Interviewer: The site centres on an isoleucine at the start of a helix, in a STAS domain-containing protein from Mycobacterium. The binder is a nanobody, numbered sequentially along its chain.

The target sequence is: MLVVTADGELDAANALSLGKHVEGELESVSRLIVDLRGLEFFGIQGFSILHRINVMCSRHSVNWVVLAGTEVDRVLRVCDPDGGLPVANSMEAAVATVTRPPRSHLRLVTSR

The starting binder is: EVQLVESGGGLVQAGGSLRLSCVASGITNGDLGMAWYRQPPGNERDWVATIFRSLTEYADSVKGRFTVSRDNAKNTLYLQMNSLEPEDTATYYCWDLFEFIWGQGTLVTVSS

Predicted complex (target, then binder):
Amino acid sequence: MLVVTADGELDAANALSLGKHVEGELESVSRLIVDLRGLEFFGIQGFSILHRINVMCSRHSVNWVVLAGTEVDRVLRVCDPDGGLPVANSMEAAVATVTRPPRSHLRLVTSR
Amino acid sequence: EVQLVESGGGLVQAGGSLRLSCVASGITNGDLGMAWYRQPPGNERDWVATIFRSLTEYADSVKGRFTVSRDNAKNTLYLQMNSLEPEDTATYYCWDLFEFIWGQGTLVTVSS
């Protein structure tokens, strides 16, 4: 299981670096937590990178979750209203999410 | 497949205005996100502005002078550039946030 943590600001200048870091690790992991609770700023470019991570995790069969804080939650209400990204609000919930086996004949549906 | 074509670049005097267009083909209307970047001569591409749904974001260097907008009926992204400065001289690119593709670019030259 891999935990990637970002603090401070996630903006256009550093969001691609986060995506490249995660992409480089996906061949060696099956479970990923991206912990963004420490972010003071999260915007559209941050969401774009989470979307890219979601695509990469799907391609590599990686169970993943974003551990959201206040800044991330606010942006996701506008950018991801249908809950397409996997989100957790505590480390315990995040660990439970990524250790849960996928069901082979059910669609994964996240809505709130 | 998504293709992006920028237009509207040219030579303009400092203090002037210019509107760039980016026409997208192969994109469905709705929730797709788009951005403008620029590459000054001899330098790296710098982020300029992003639009997704109700959110817009701008680089500090262009806030108050540039406005990004989208016409969903025409699948067109616009960048309205006002109060242009010689430092705004660059090739301007549009970028699809989710397909991660670039347009070919349109050159803006701001003379003093």

How do they meet?

Designer: That isoleucine, the target's Ile44, touches Thr50, Phe52, Leu55 and Glu57 of the binder's CDR2 loop, while CDR3 lies further along the same helix. Every structure and binding outcome here is a computed prediction, not a measurement.

Interviewer: How would you categorise F52Y, L55P, E57R and F98L together?

Designer: As strongly affinity-reducing in the prediction, with no reliable pose. The binder's Phe52 and Leu55 normally cover the target's Ile44, Glu57 hydrogen-bonds to its backbone, and Phe98 meets the target's Phe47 and His51. Proline may distort the loop and arginine reverses a charge, but no single edit can be blamed.

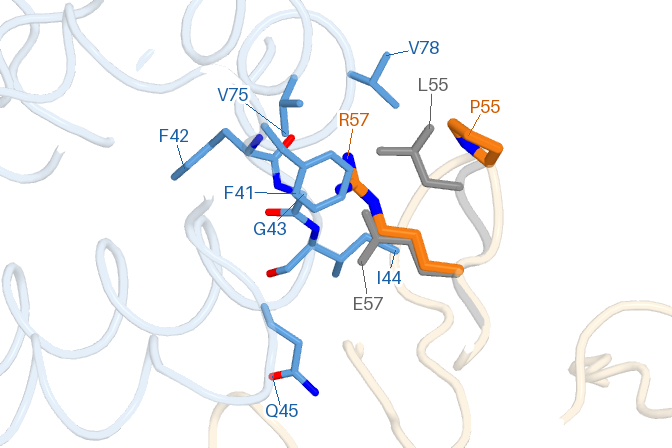
E57R and L55P overlaid on the earlier pose near the target's Ile44 and Val78, with old side chains gray, new ones orange and target residues blue. Here and below, any dashes link polar atoms that lie close in one sampled model; the discussion ignores those that don't recur across predictions.

Interviewer: Does F100N, in CDR3, disrupt association?

Designer: Yes, severely, according to the model. The binder's Phe100 rests against the target's Arg52, and with asparagine no dependable pose emerges. A small amide probably cannot replace a broad ring beside that long side chain.

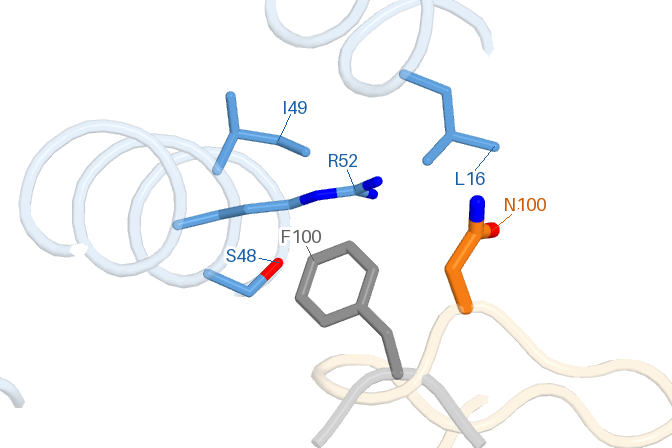
F100N beside the target's Leu16, Ile49 and Arg52.

Interviewer: Which way does affinity move with F52L, R53M, L55F and E57T?

Designer: Sharply downward, as predicted, and the binder cannot be placed with confidence. Its Phe52 ordinarily fits against the target's Ile44, Phe47 and Cys79, while Arg53 hydrogen-bonds to the backbone of Val78 and Cys79. Methionine cannot make those side-chain bonds, though that is only one possible cause.

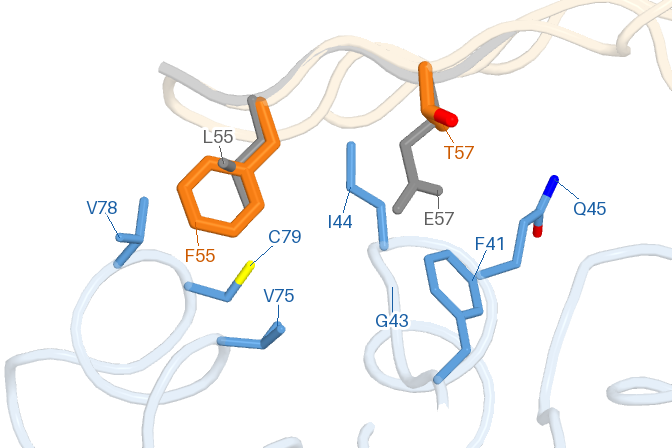
L55F and E57T overlaid on the earlier pose near the target's Ile44 and Val78.

Interviewer: Weaker or stronger with N29D?

Designer: Neither; predicted binding is about the same. This CDR1 position has no lasting contact with the target as asparagine or aspartate, so the added charge seems to matter little. The starting binder remains the working design.

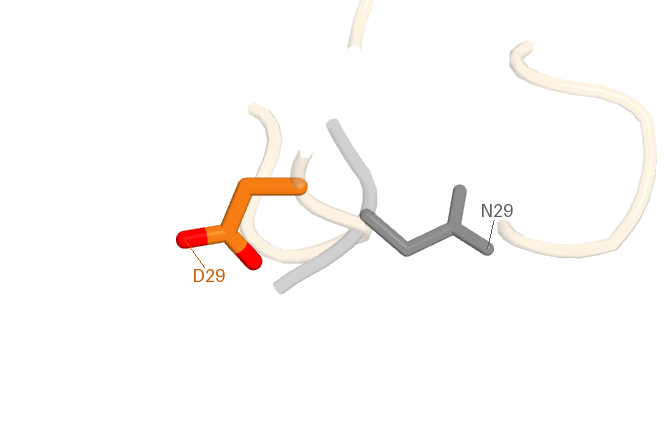
N29D, with no target residue close enough to be drawn.

Interviewer: What category does T50S fall into?

Designer: Affinity-enhancing, by prediction. Like threonine, serine at binder position 50 touches the target's Ile44 and hydrogen-bonds to Gln45, so the contacts do not explain the gain. Shedding a methyl group may ease a tight fit. T50S enters the working design.

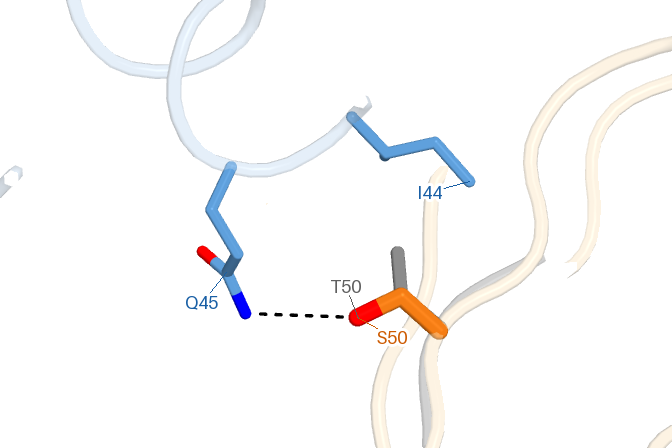
T50S beside the target's Ile44 and Gln45.

Interviewer: With that serine in place, does F100N disrupt association?

Designer: Yes, the predicted loss is large. Here the binder's Phe100 reaches the target's Leu16, Ile49 and Arg52, whereas asparagine only grazes Arg52. The binder's Leu97 gains contact with Ile44, but hydrogen bonds vanish from Ser50 to the target's Gln45 and from the Leu97 backbone to its Ser48. The patch appears to need more nonpolar bulk.

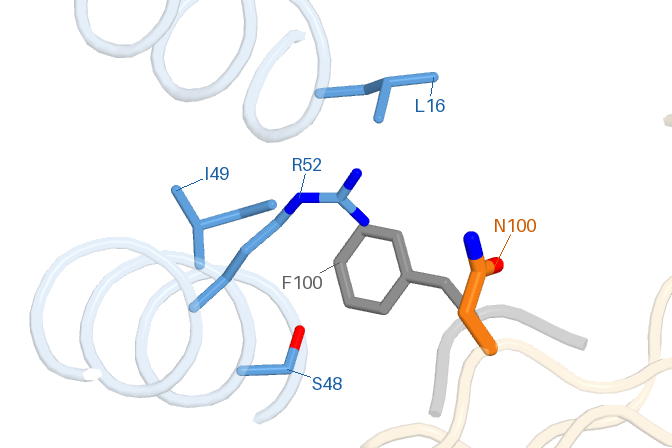
F100N near the target's Leu16, Ser48, Ile49 and Arg52.

Interviewer: Where does affinity go with N29D, S50T, L55I and E57N?

Designer: Far downward in the model, with no convincing pose. Binder positions 50, 55 and 57 all border the target's Ile44. The variant undoes the helpful serine, shifts a branch point and removes a charge, so even modest edits may add up here.

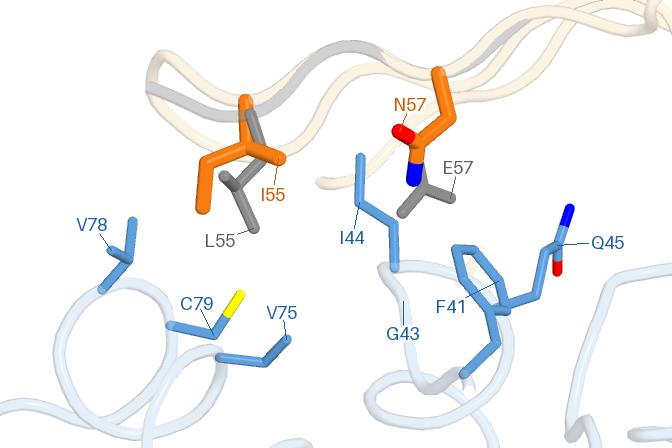
L55I and E57N overlaid on the earlier pose near the target's Gly43, Ile44 and Val78.

Interviewer: Is the binder weaker or stronger with A35G?

Designer: Weaker, the prediction says. Ala35 in CDR1 just brushes the target's Gln45. Glycine loses that touch, and the binder's Phe100 loses the target's Leu16. The methyl group may help steady the binding face, so alanine stays.

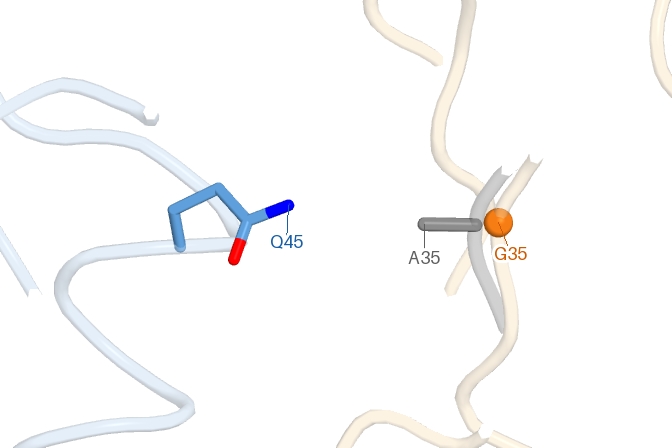
A35G near the target's Gln45.

Interviewer: How do you classify S50L?

Designer: As heavily affinity-reducing in the model, leaving no trustworthy pose. Leucine removes the hydroxyl that bonds to the target's Gln45 and adds bulk beside Ile44. Since serine also outperforms threonine, limited room is a plausible explanation.

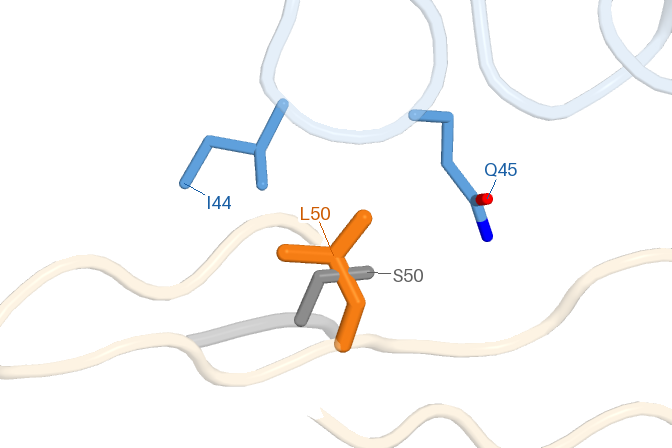
S50L beside the target's Ile44 and Gln45.

Interviewer: Do N29D, G33A, M34L and F52H disrupt association?

Designer: No, they are predicted to promote it, and all four join the working design. The CDR1 positions make no sustained target contact before or after. The binder's His52 keeps phenylalanine's partners, the target's Ile44, Phe47 and Cys79, using a smaller, more polar ring.

Nearby, the binder's Arg53 picks up the target's Pro81 again, and Leu55 trades Val78 for Val75. The hydrogen bonds from Ser50 to the target's Gln45 and from Leu97 to its Ser48 disappear. The binder may be settling differently, but no one edit can take the credit.

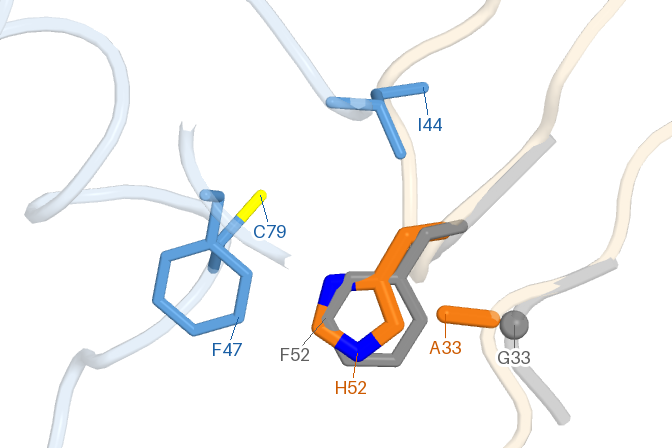
F52H and G33A, shown with the target's Ile44, Phe47 and Cys79.

Interviewer: In which direction do H52F, R53L, L55I and F100K take affinity?

Designer: Steeply downward, as computed, with the pose left uncertain. Leucine cannot reproduce the bond from the binder's Arg53 to the target's Cys79 backbone, and Lys100 would bring a positive charge toward the target's Arg52. Either could hurt, but neither is isolated.

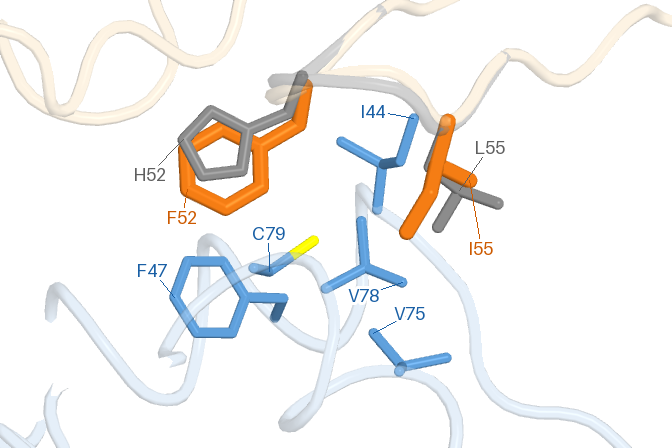
H52F and L55I overlaid on the earlier pose near the target's Ile44, Phe47 and Val75.

Interviewer: Weaker or stronger with S50T, H52L, R53G and L55I?

Designer: Much weaker in the prediction, with no credible placement. The binder loses the ring facing the target's Phe47 and the whole side chain spanning Val78, Cys79 and Pro81. Glycine may also loosen CDR2, though the separate effects are unknown.

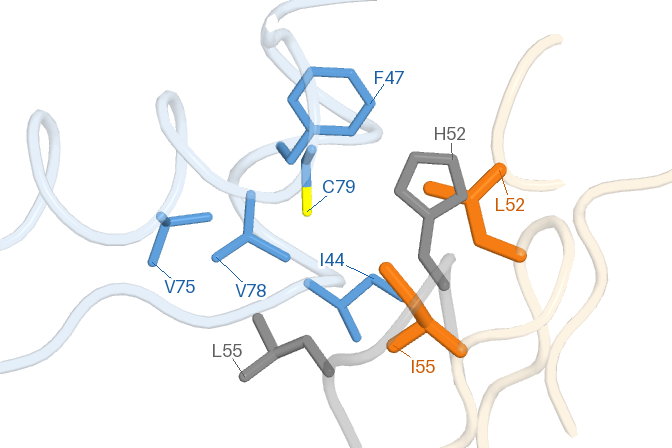
H52L and L55I near the target's Ile44, Phe47, Val75 and Cys79.

Interviewer: What is the category for S50N, L55R, E57D and F98L?

Designer: Strongly affinity-reducing, by prediction, and no firm pose results. Arginine puts a charge where the binder's Leu55 meets the target's nonpolar Ile44 and Val75. Aspartate may be too short to reach the Ile44 backbone, and leucine removes the ring beside the target's Phe47, Ser48 and His51. Any of these might contribute.

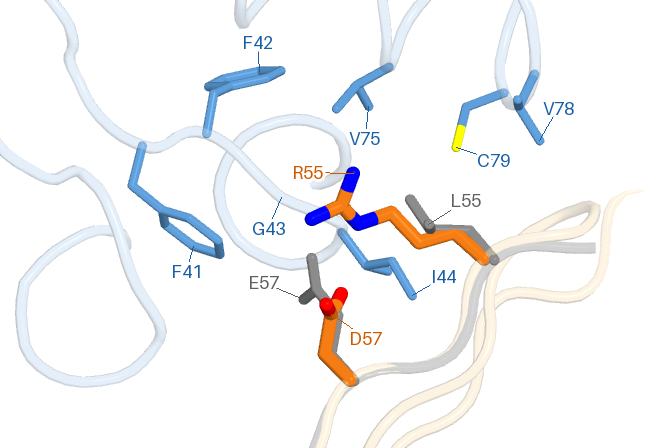
E57D and L55R overlaid on the earlier pose near the target's Gly43, Ile44 and Val75.

Interviewer: Does R53Q disrupt association?

Designer: Yes, modelled association is weaker. The binder's Arg53 lies along the target's Val78, Cys79 and Pro81 and hydrogen-bonds to the Cys79 backbone. Glutamine keeps only the Val78 contact. Arginine's reach and hydrogen-bonding tip seem to suit this helix end, so it stays.

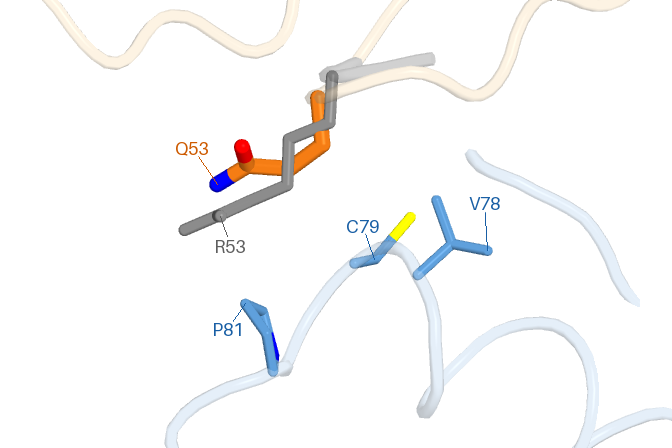
R53Q beside the target's Val78, Cys79 and Pro81.

Interviewer: Which way does affinity move with F100M?

Designer: Predicted affinity stays roughly put. Methionine keeps the contact with the target's Arg52, though it loses Leu16. Set against asparagine, this suggests that a sizeable nonpolar side chain matters more than aromaticity. The working design keeps Phe100.

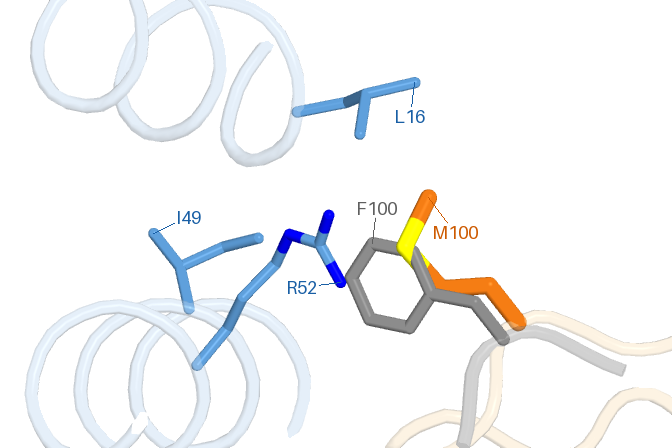
F100M near the target's Leu16, Ile49 and Arg52.

Interviewer: Is the binder weaker or stronger with R53I, S54M, L55I and T56Y?

Designer: Far weaker, as modelled, without a reliable pose. The binder's Ser54 and Thr56 only skim the target's Val78 and Ile44 respectively, and both become much bulkier. Isoleucine also removes Arg53's hydrogen-bonding tip. Crowding and lost bonding are both plausible.

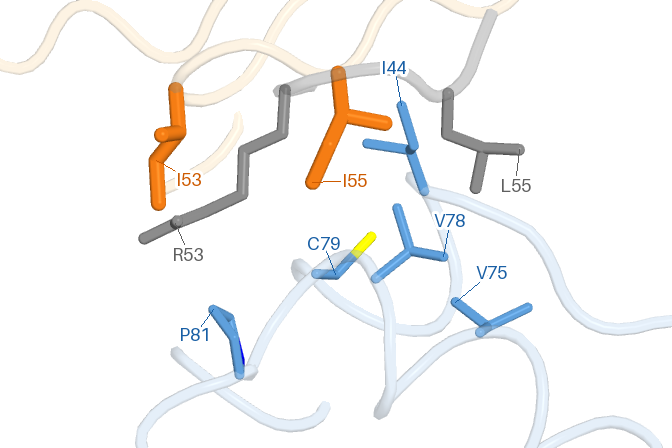
L55I and R53I near the target's Ile44, Val75, Val78 and Pro81.

Interviewer: How would you categorise H52W, S54T, L55W and F98N?

Designer: As greatly affinity-reducing in the prediction, with no pose to rely on. Tryptophans at binder positions 52 and 55 may overfill the space around the target's Ile44, while asparagine removes the ring beside Phe47 and His51. The causes cannot be separated.

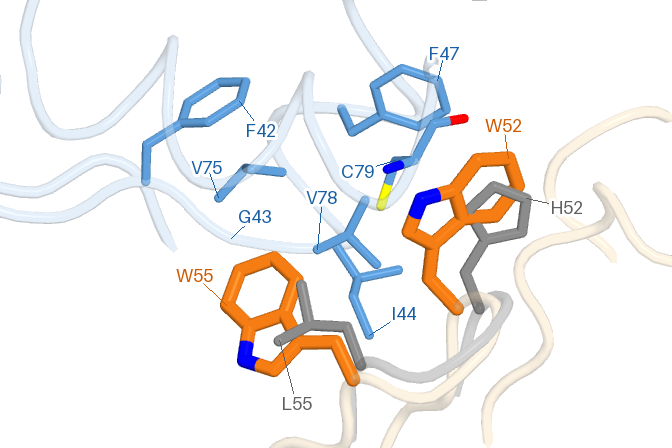
L55W and H52W overlaid on the earlier pose near the target's Ile44, Phe47 and Val75.

Interviewer: Which design comes out best overall?

Designer: The one carrying N29D, G33A, M34L, T50S and F52H. Its predicted binding is far better than the starting binder's, although the modelled interface is only moderately confident.

Its sequence is: EVQLVESGGGLVQAGGSLRLSCVASGITDGDLALAWYRQPPGNERDWVASIHRSLTEYADSVKGRFTVSRDNAKNTLYLQMNSLEPEDTATYYCWDLFEFIWGQGTLVTVSS

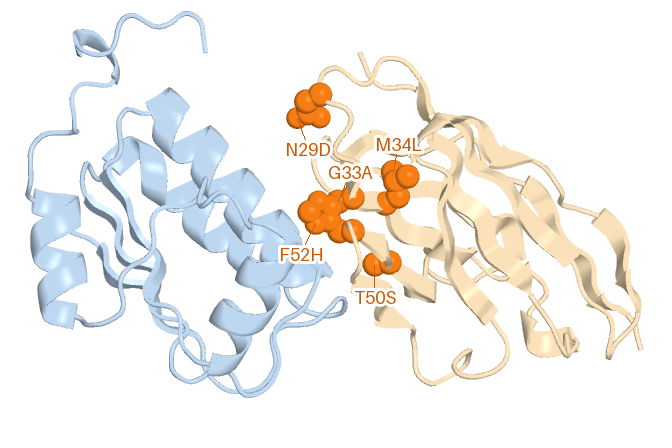
The whole final complex, with the target pale blue, the binder pale orange and side chains that differ from the start as orange spheres.

Interviewer: What does this target want from a binder?

Designer: The predictions favor a close fit around the target's Ile44, with a small serine at binder position 50, a compact ring at 52, leucine at 55 and glutamate reaching the backbone from 57. Support for the last three comes only from contacts and combined edits. They also favor arginine at 53 for the target's Cys79 backbone, alanine over glycine at 35, and phenylalanine or methionine at 100 beside the target's Arg52.

The binder's Leu97 and Phe98 cover the helix around the target's Phe47, Ser48 and His51, while framework Tyr37 bonds to Gln45 and Trp47 meets Ala12, though none is tested alone. The predictions argue against bulk at 50, shortening the side chain at 53, a small polar residue at 100, and rewriting several CDR2 contacts at once.